# Replacements in an antibody Fv against a RelE/StbE toxin

The binder covers a largely helical surface of the RelE/StbE replicon stabilization toxin from Archaeoglobaceae. Hydrophobic side chains lie among lysines and acidic residues there, bordered by a strand and a short loop with accessible backbone.

Target sequence: MSFKVELSERAVKDLKKFGKKDLERVFKTIEKLDDPFSLDIKKIKGNIYRVKAGRKIRLIIEIDFKEMTVLVARIDWRDRVYDRL

Starting Fv: VH: QVQLVESGGGVVRPGRSLRLSCAASGFTFSDYHMNWVRQAPGKGLEWVAYINADSSEKYYRDSVKGRFTISRDDSKNTLYLQMNSLRTEDTAVYYCARDDLIVLSPFTYSYVMDVWGLGTTVTVSS VL: DIVMTQSPLSLSVTPGEPASISCRSSQSLVDRFGQNLLDWYLQKPGHSPQLLIYLASKRFSGVPDRFSGSGSGTEYTLKISRVEAEDVGVYYCMQNISLTLTFGQGTKLEIK

The predicted pose of the binder on its target:
Amino acid sequence: MSFKVELSERAVKDLKKFGKKDLERVFKTIEKLDDPFSLDIKKIKGNIYRVKAGRKIRLIIEIDFKEMTVLVARIDWRDRVYDRL
Amino acid sequence: QVQLVESGGGVVRPGRSLRLSCAASGFTFSDYHMNWVRQAPGKGLEWVAYINADSSEKYYRDSVKGRFTISRDDSKNTLYLQMNSLRTEDTAVYYCARDDLIVLSPFTYSYVMDVWGLGTTVTVSS
Amino acid sequence: DIVMTQSPLSLSVTPGEPASISCRSSQSLVDRFGQNLLDWYLQKPGHSPQLLIYLASKRFSGVPDRFSGSGSGTEYTLKISRVEAEDVGVYYCMQNISLTLTFGQGTKLEIK
Repeated sequence: MSFKVELSERAVKDLKKFGKKDLERVFKTIEKLDDPFSLDIKKIKGNIYRVKAGRKIRLIIEIDFKEMTVLVARIDWRDRVYDRL
Repeated sequence: QVQLVESGGGVVRPGRSLRLSCAASGFTFSDYHMNWVRQAPGKGLEWVAYINADSSEKYYRDSVKGRFTISRDDSKNTLYLQMNSLRTEDTAVYYCARDDLIVLSPFTYSYVMDVWGLGTTVTVSS
Repeated sequence: DIVMTQSPLSLSVTPGEPASISCRSSQSLVDRFGQNLLDWYLQKPGHSPQLLIYLASKRFSGVPDRFSGSGSGTEYTLKISRVEAEDVGVYYCMQNISLTLTFGQGTKLEIK
């Protein structure tokens, strides 16, 4: 069973700061979000989860089980990703 | 109204140094990666250097490694190229260019040089 | 370095007729996601370069639809369906798959 993956407007803006190598790692992780529970994800609250993209980068995702969608809401450095949730 | 304006070009002898500046306006400079691209008289475009938004990644063409240094000062919205040990083959018009990320889908994206400056001329001659 | 080779190096075209420019790379420009990381730029006389096409086939904002790009792997083509006087200039392909970018030699387009 496969989820549809979407990026929020904020997540698209968040992506601009990453250089080529870091961005490739982020998109490798996004590629796998059609099966989010195959990844090492951590529940934050409700339908909101954190996914790691390597050592330094974190994704905040929202999983909608009715619509079978994963929305990438935020992407930031691990030290900063929770600052504006 | 996004704009890039280069300065600092001039005529110098081989072995000397110059520092080029690129003043940015009309956008949030600190969010963007930047490039220098040059064009020798009557020749094609040649990429020179890249710096990412937080200056943690810098890349150079082989012929300028060790001689040129790209840098930025986000408080001044300015990109720099420090050019040391200049050679006659460094003679060119130097452009700065903004590197922007276009995201078409979660699986389709690319960086593009979407805004270019007007160029500044560097002439290295005996 | 990835070598980018354009042909022809010069074109003379009657207004309203099509033009075609080829670009070949010494290595594949296909990334792990299947994207063709090849861009096309135009430098009009007396101007700085401007982006036309990215990802081999995507027109940049404001670029007329008479411009189209195609190709994959190591071979790419830019086509102009009907050349206009404002299309005069030098066209460059550029690979964007390496950390070190490289351009083709350029193709000068002139009006007959």

Binder residues carry H: or L: for the heavy or light chain, and target residues have no prefix. Numbering is sequential along each chain. Nothing here is measured: structures are computed, and each outcome reflects a prediction model's assessment of the interface.

## 1. H:Phe107Ile

With the starting Fv as the working design, H:Phe107Ile leaves predicted affinity about the same and is not kept. The CDR-H3 phenylalanine rests against Glu31, whereas isoleucine finds no lasting partner. The ring's contact therefore seems to contribute little.

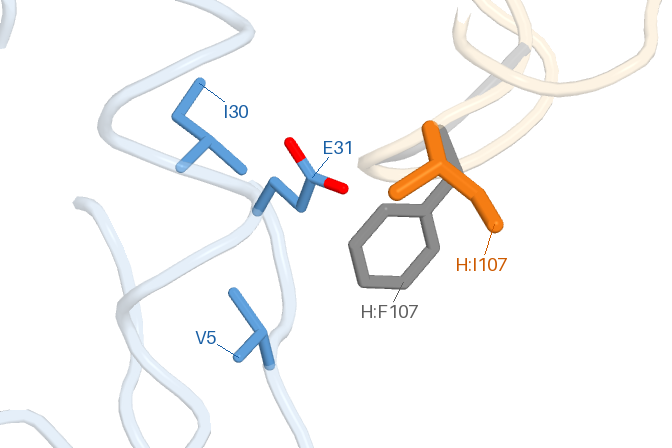
H:Phe107Ile near Val5, Ile30 and Glu31, with the old side chain gray, the new one orange and target residues blue. Each close-up shows one of several predicted models, with close polar atoms joined by dashes; only those that persist from model to model count as bonds in the text.

## 2. H:Ser105Phe and L:Phe33Val

The mutant combining H:Ser105Phe and L:Phe33Val is predicted to bind worse. In CDR-L1, L:Phe33 covers Phe27 and Glu31, but valine only grazes Glu31. H:Phe105 loses serine's faint contacts with Leu7 and Phe27. Lost aromatic packing is a plausible cause, though neither replacement is isolated.

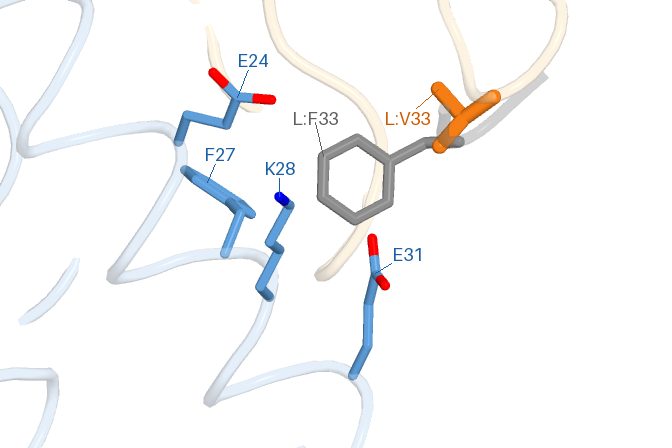
L:Phe33Val with Glu24, Phe27, Lys28 and Glu31.

## 3. H:Leu101Ala

H:Leu101Ala is predicted to weaken binding greatly. This CDR-H3 leucine nestles among Leu15, Lys16 and Leu23, and its backbone hydrogen-bonds to Lys16. Alanine retains only the packing against Lys16, probably leaving a hydrophobic hollow unfilled.

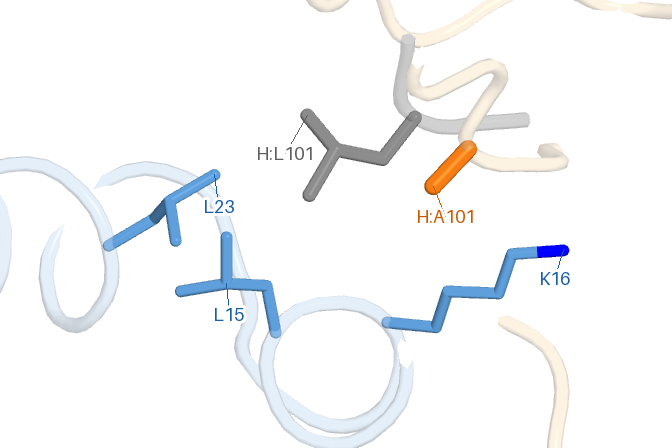
H:Leu101Ala among Leu15, Lys16 and Leu23.

## 4. H:Leu101Phe and L:Phe33Met

Predicted affinity decreases sharply with H:Leu101Phe and L:Phe33Met. The new ring keeps Leu15 and Leu23 but trades Lys16 for Phe27, while methionine loses Phe27 and merely brushes Glu31. Both positions stay hydrophobic, suggesting that shape matters at one or both.

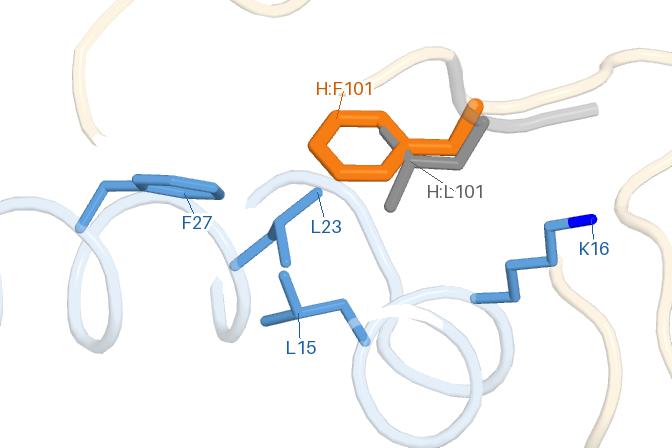
H:Leu101Phe with Leu15, Lys16, Leu23 and Phe27.

## 5. H:Asn52Ser and H:Ala53Leu

Together, H:Asn52Ser and H:Ala53Leu are predicted to strengthen binding, and both enter the working design. In CDR-H2, leucine lies against Lys17, which alanine hardly reaches, while serine skims Gly19 as asparagine does. Nearby H:Glu57 gains hydrogen bonds to the Lys21 and Asp22 backbone, although H:Leu101 loses its bond to Lys16. Lysine's hydrocarbon stem suits a leucine neighbor, but either replacement could be responsible.

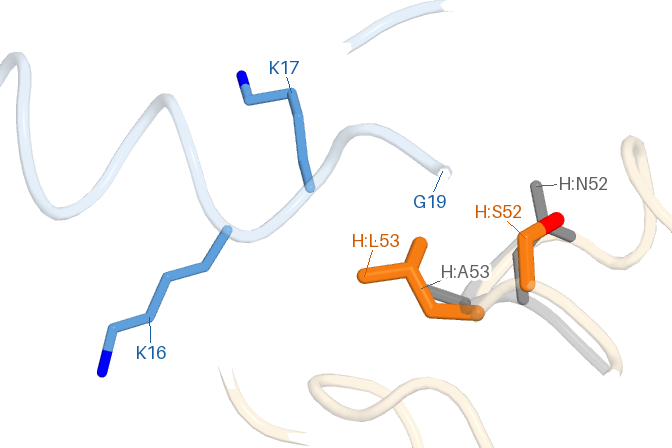
H:Ala53Leu and H:Asn52Ser beside Lys16, Lys17 and Gly19.

## 6. H:Glu57Trp

H:Glu57Trp is expected to hurt binding. Glutamate hydrogen-bonds to the backbone of Lys20, Lys21 and Asp22. Tryptophan still contacts Lys21 and bonds to Asp22, but gives up that backbone network. A carboxylate accepting those bonds apparently outweighs any repulsion from Asp22.

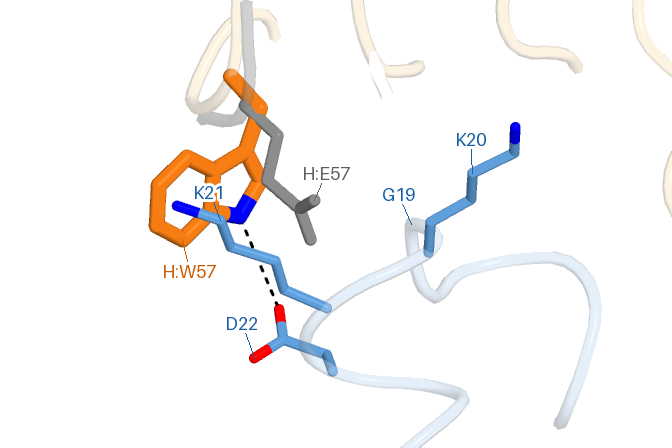
H:Glu57Trp with Gly19, Lys20, Lys21 and Asp22.

## 7. H:His33Gln and H:Phe107Trp

With H:His33Gln and H:Phe107Trp, the Fv is much less likely to bind, by the model. The CDR-H1 histidine hydrogen-bonds to the backbone of Lys16 and Phe18, and glutamine keeps only the Phe18 bond. Tryptophan meets Glu31 as phenylalanine does. The missing bond, the added bulk or both may be responsible.

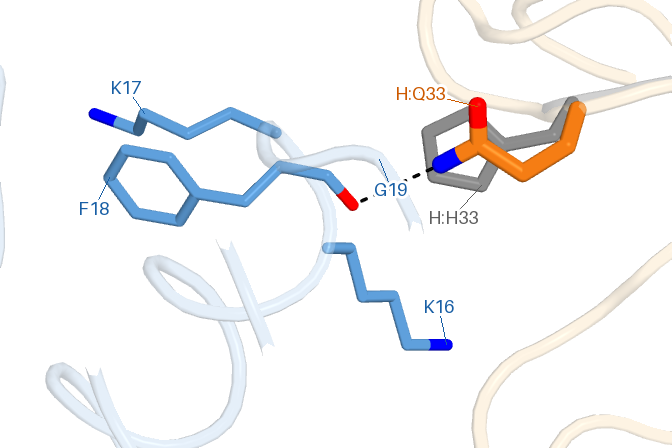
H:His33Gln beside Lys16, Lys17, Phe18 and Gly19.

## 8. H:Ser105Phe and L:Leu101Lys

Pairing H:Ser105Phe with L:Leu101Lys lowers predicted affinity steeply. Phenylalanine settles against Leu7 and Val12, where serine only grazes Leu7. The CDR-L3 lysine, however, replaces a glancing contact with a positive charge near Lys20, and H:Tyr50 loses its contact with Lys20. Repulsion may outweigh the added packing.

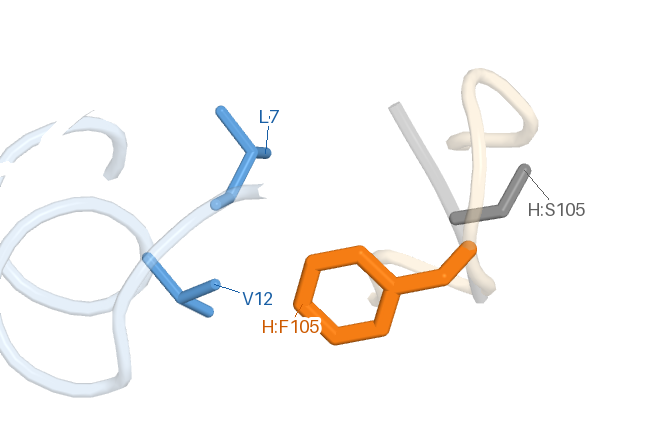
H:Ser105Phe with Leu7 and Val12.

## 9. H:Phe107Leu and L:Leu99Asp

The mutant carrying H:Phe107Leu and L:Leu99Asp is predicted to bind worse. H:Leu107 keeps Glu31 and adds Ile30. In CDR-L3, L:Leu99 lies along Lys20 and Lys21, whereas aspartate scarcely reaches them and forms no salt bridge. The lost packing may cost more than the new contact provides.

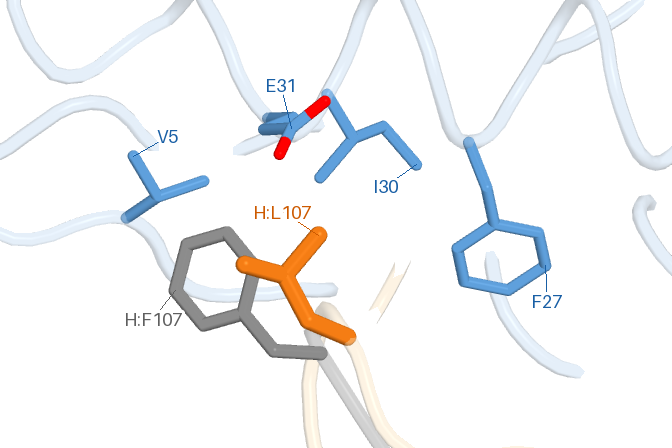
H:Phe107Leu with Val5, Phe27, Ile30 and Glu31.

## 10. H:Tyr109Phe

H:Tyr109Phe is predicted to weaken binding. The CDR-H3 tyrosine spans Leu23 and Phe27, while phenylalanine contacts only Phe27. The hydroxyl has no modelled hydrogen bond to the target, so it may contribute reach or position the ring.

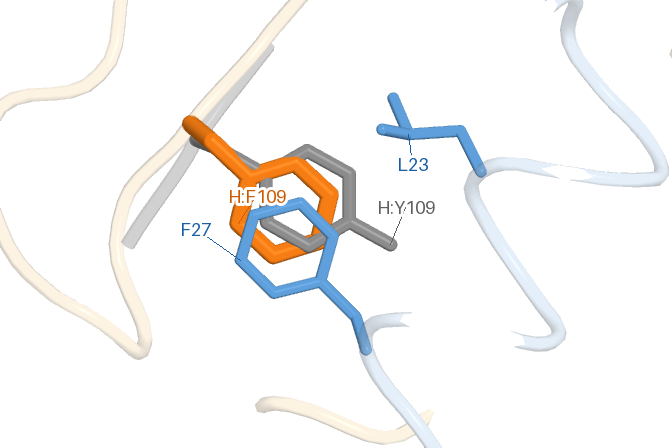
H:Tyr109Phe beside Leu23 and Phe27.

## 11. L:Arg32His

L:Arg32His makes little difference to predicted binding and is not adopted. The CDR-L1 arginine forms a salt bridge with Glu31 but sits against the like-charged Lys28. Histidine contacts both and hydrogen-bonds to Glu31, so reduced attraction and reduced repulsion may cancel.

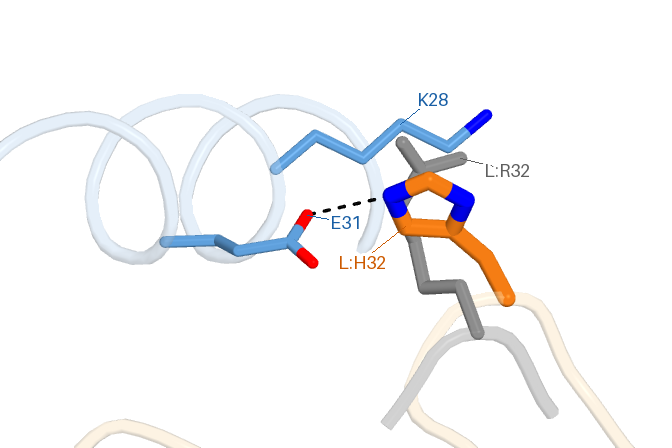
L:Arg32His with Lys28 and Glu31.

## 12. H:Phe107Leu

Predicted affinity increases with H:Phe107Leu alone, which joins the working design. Leucine again adds Ile30 to the existing Glu31 contact. Isoleucine makes neither contact in mutant 1, suggesting that leucine's branching fits this spot. The comparison also points to L:Leu99Asp as the liability in mutant 9.

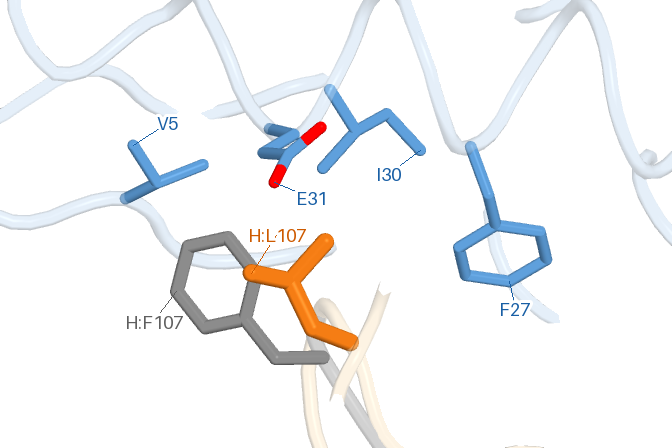
H:Phe107Leu near Val5, Phe27, Ile30 and Glu31.

## 13. H:Ser55Gly and L:Asn96Ala

H:Ser55Gly plus L:Asn96Ala is expected to hurt. Neither serine nor glycine at H:55 holds a target contact, and alanine removes only a faint approach to Lys20. L:Leu99 also lets go of Lys21, but these small changes do not clearly explain the result.

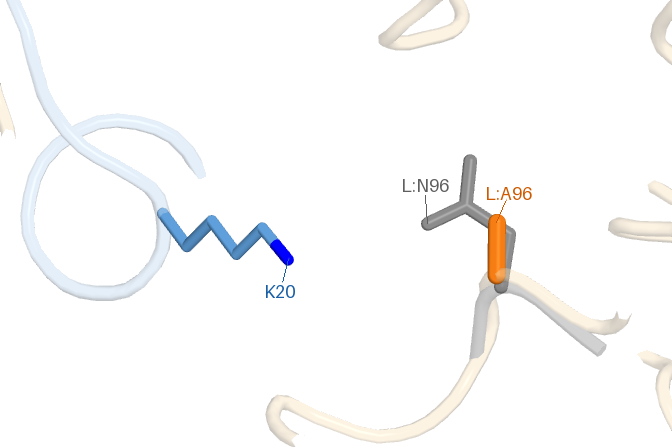
L:Asn96Ala beside Lys20.

## 14. H:Leu104Glu

The H:Leu104Glu mutant is less likely to bind, by the model. Neither side chain at this CDR-H3 position steadily engages the target, so the contacts offer no explanation.

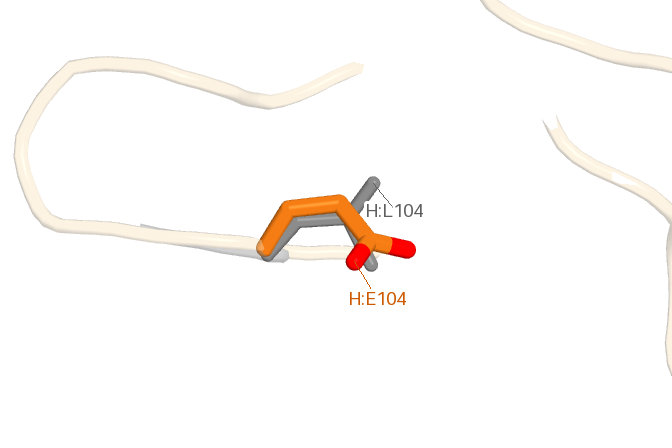
H:Leu104Glu, with no target residue close enough to draw.

## 15. H:Leu53Pro and H:Tyr109Leu

Combining H:Leu53Pro and H:Tyr109Leu is predicted to weaken binding severely. Proline preserves the Lys17 contact, while H:Leu109 keeps Phe27 but loses Leu23. H:Leu107 also parts from Ile30 and Glu31. CDR-H3 may sit less well, though proline's backbone constraint on CDR-H2 could contribute.

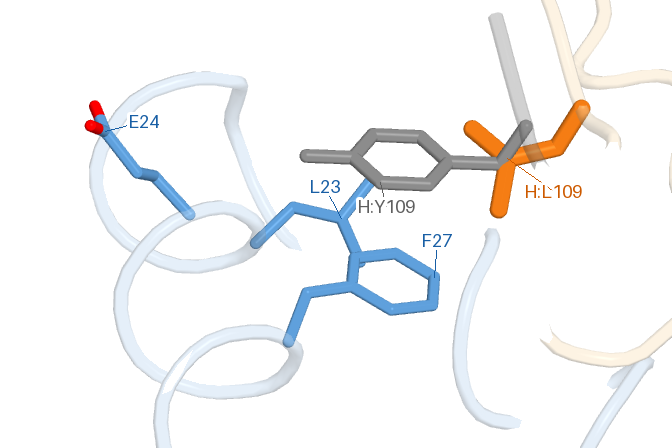
H:Tyr109Leu with Leu23, Glu24 and Phe27.

## 16. L:Arg32His

In the updated working design, L:Arg32His again leaves predicted affinity essentially unchanged and is not kept. A hydrogen bond replaces the Glu31 salt bridge, and the Lys28 contact persists. The salt bridge appears replaceable in both backgrounds.

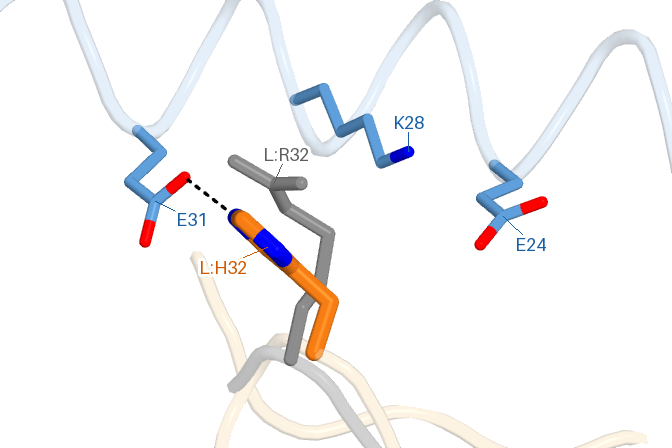
L:Arg32His near Glu24, Lys28 and Glu31.

## 17. H:Tyr109Gly

The H:Tyr109Gly mutant is predicted to bind far worse. Glycine abandons both Leu23 and Phe27, and H:Glu57 loses its bonds to the Lys20 and Lys21 backbone. Every replacement tried for this tyrosine loses Leu23, supporting the inference that its full reach matters.

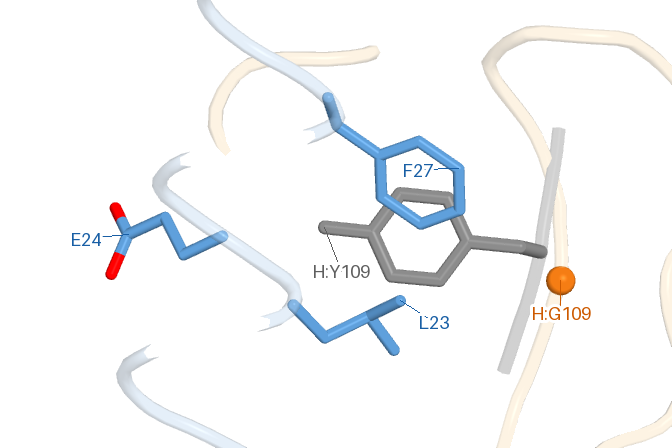
H:Tyr109Gly with Leu23, Glu24 and Phe27.

## 18. H:Glu57His and H:Tyr111Phe

Predicted affinity decreases greatly with H:Glu57His and H:Tyr111Phe. Histidine forfeits glutamate's backbone bonds and only brushes Asp22. Phenylalanine keeps Leu23 and adds Lys20, but lacks the hydroxyl that bonds to the Phe18 backbone. Both replacements remove hydrogen bonds to the target's backbone, and their shares cannot be separated.

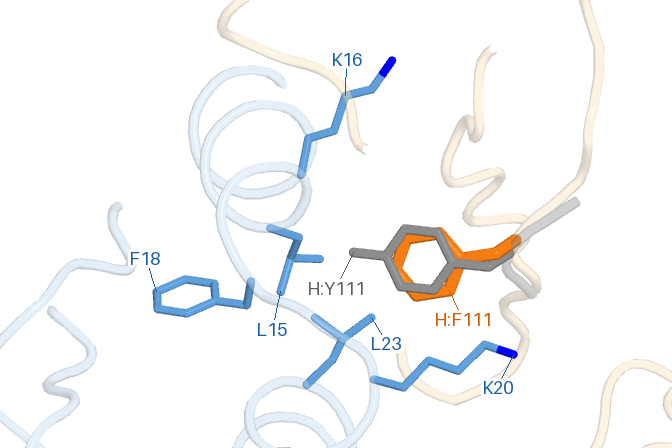
H:Tyr111Phe with Leu15, Lys16, Phe18, Lys20 and Leu23.

## The resulting design

Mutant 12 is the best overall, carrying H:Asn52Ser, H:Ala53Leu and H:Phe107Leu. It is predicted to bind far better than the starting Fv, with a confidently modelled interface.

Final Fv: VH: QVQLVESGGGVVRPGRSLRLSCAASGFTFSDYHMNWVRQAPGKGLEWVAYISLDSSEKYYRDSVKGRFTISRDDSKNTLYLQMNSLRTEDTAVYYCARDDLIVLSPLTYSYVMDVWGLGTTVTVSS VL: DIVMTQSPLSLSVTPGEPASISCRSSQSLVDRFGQNLLDWYLQKPGHSPQLLIYLASKRFSGVPDRFSGSGSGTEYTLKISRVEAEDVGVYYCMQNISLTLTFGQGTKLEIK

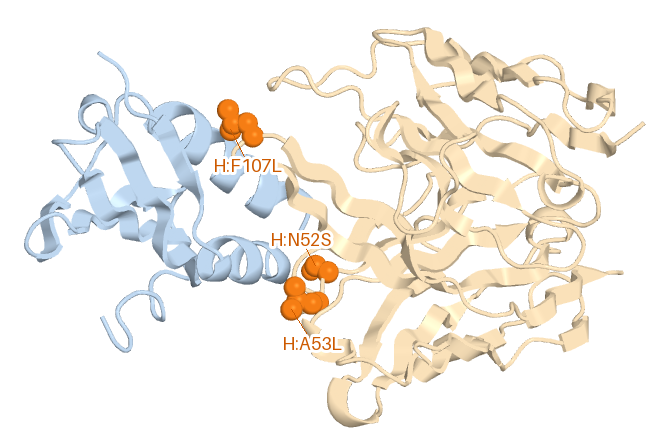
The final complex, with the target pale blue, the binder pale orange and side chains that differ from the start as orange spheres.

## What this target wants from a binder

The predictions favor closely fitted side chains over the hydrophobic surface: leucine at H:101 against Leu15 and Leu23, tyrosine at H:109 across Leu23 and Phe27, and leucine at H:107 reaching Ile30. Paired replacements also support, less directly, phenylalanine at L:33 and serine at H:52 together with leucine at H:53.

Along the backbone from Lys16 to Asp22, they favor hydrogen-bonding partners, most clearly glutamate at H:57 and probably histidine at H:33 and tyrosine at H:111. Beside Lys20 and Lys21, leucine at L:99 fares better than aspartate, so a target lysine does not automatically call for an acid. L:32 accepts arginine or histidine.

The predictions argue against shrinking H:Leu101 or H:Tyr109, exchanging H:Glu57 for a ring, introducing an acid at H:104 and, more tentatively, placing a positive charge beside Lys20.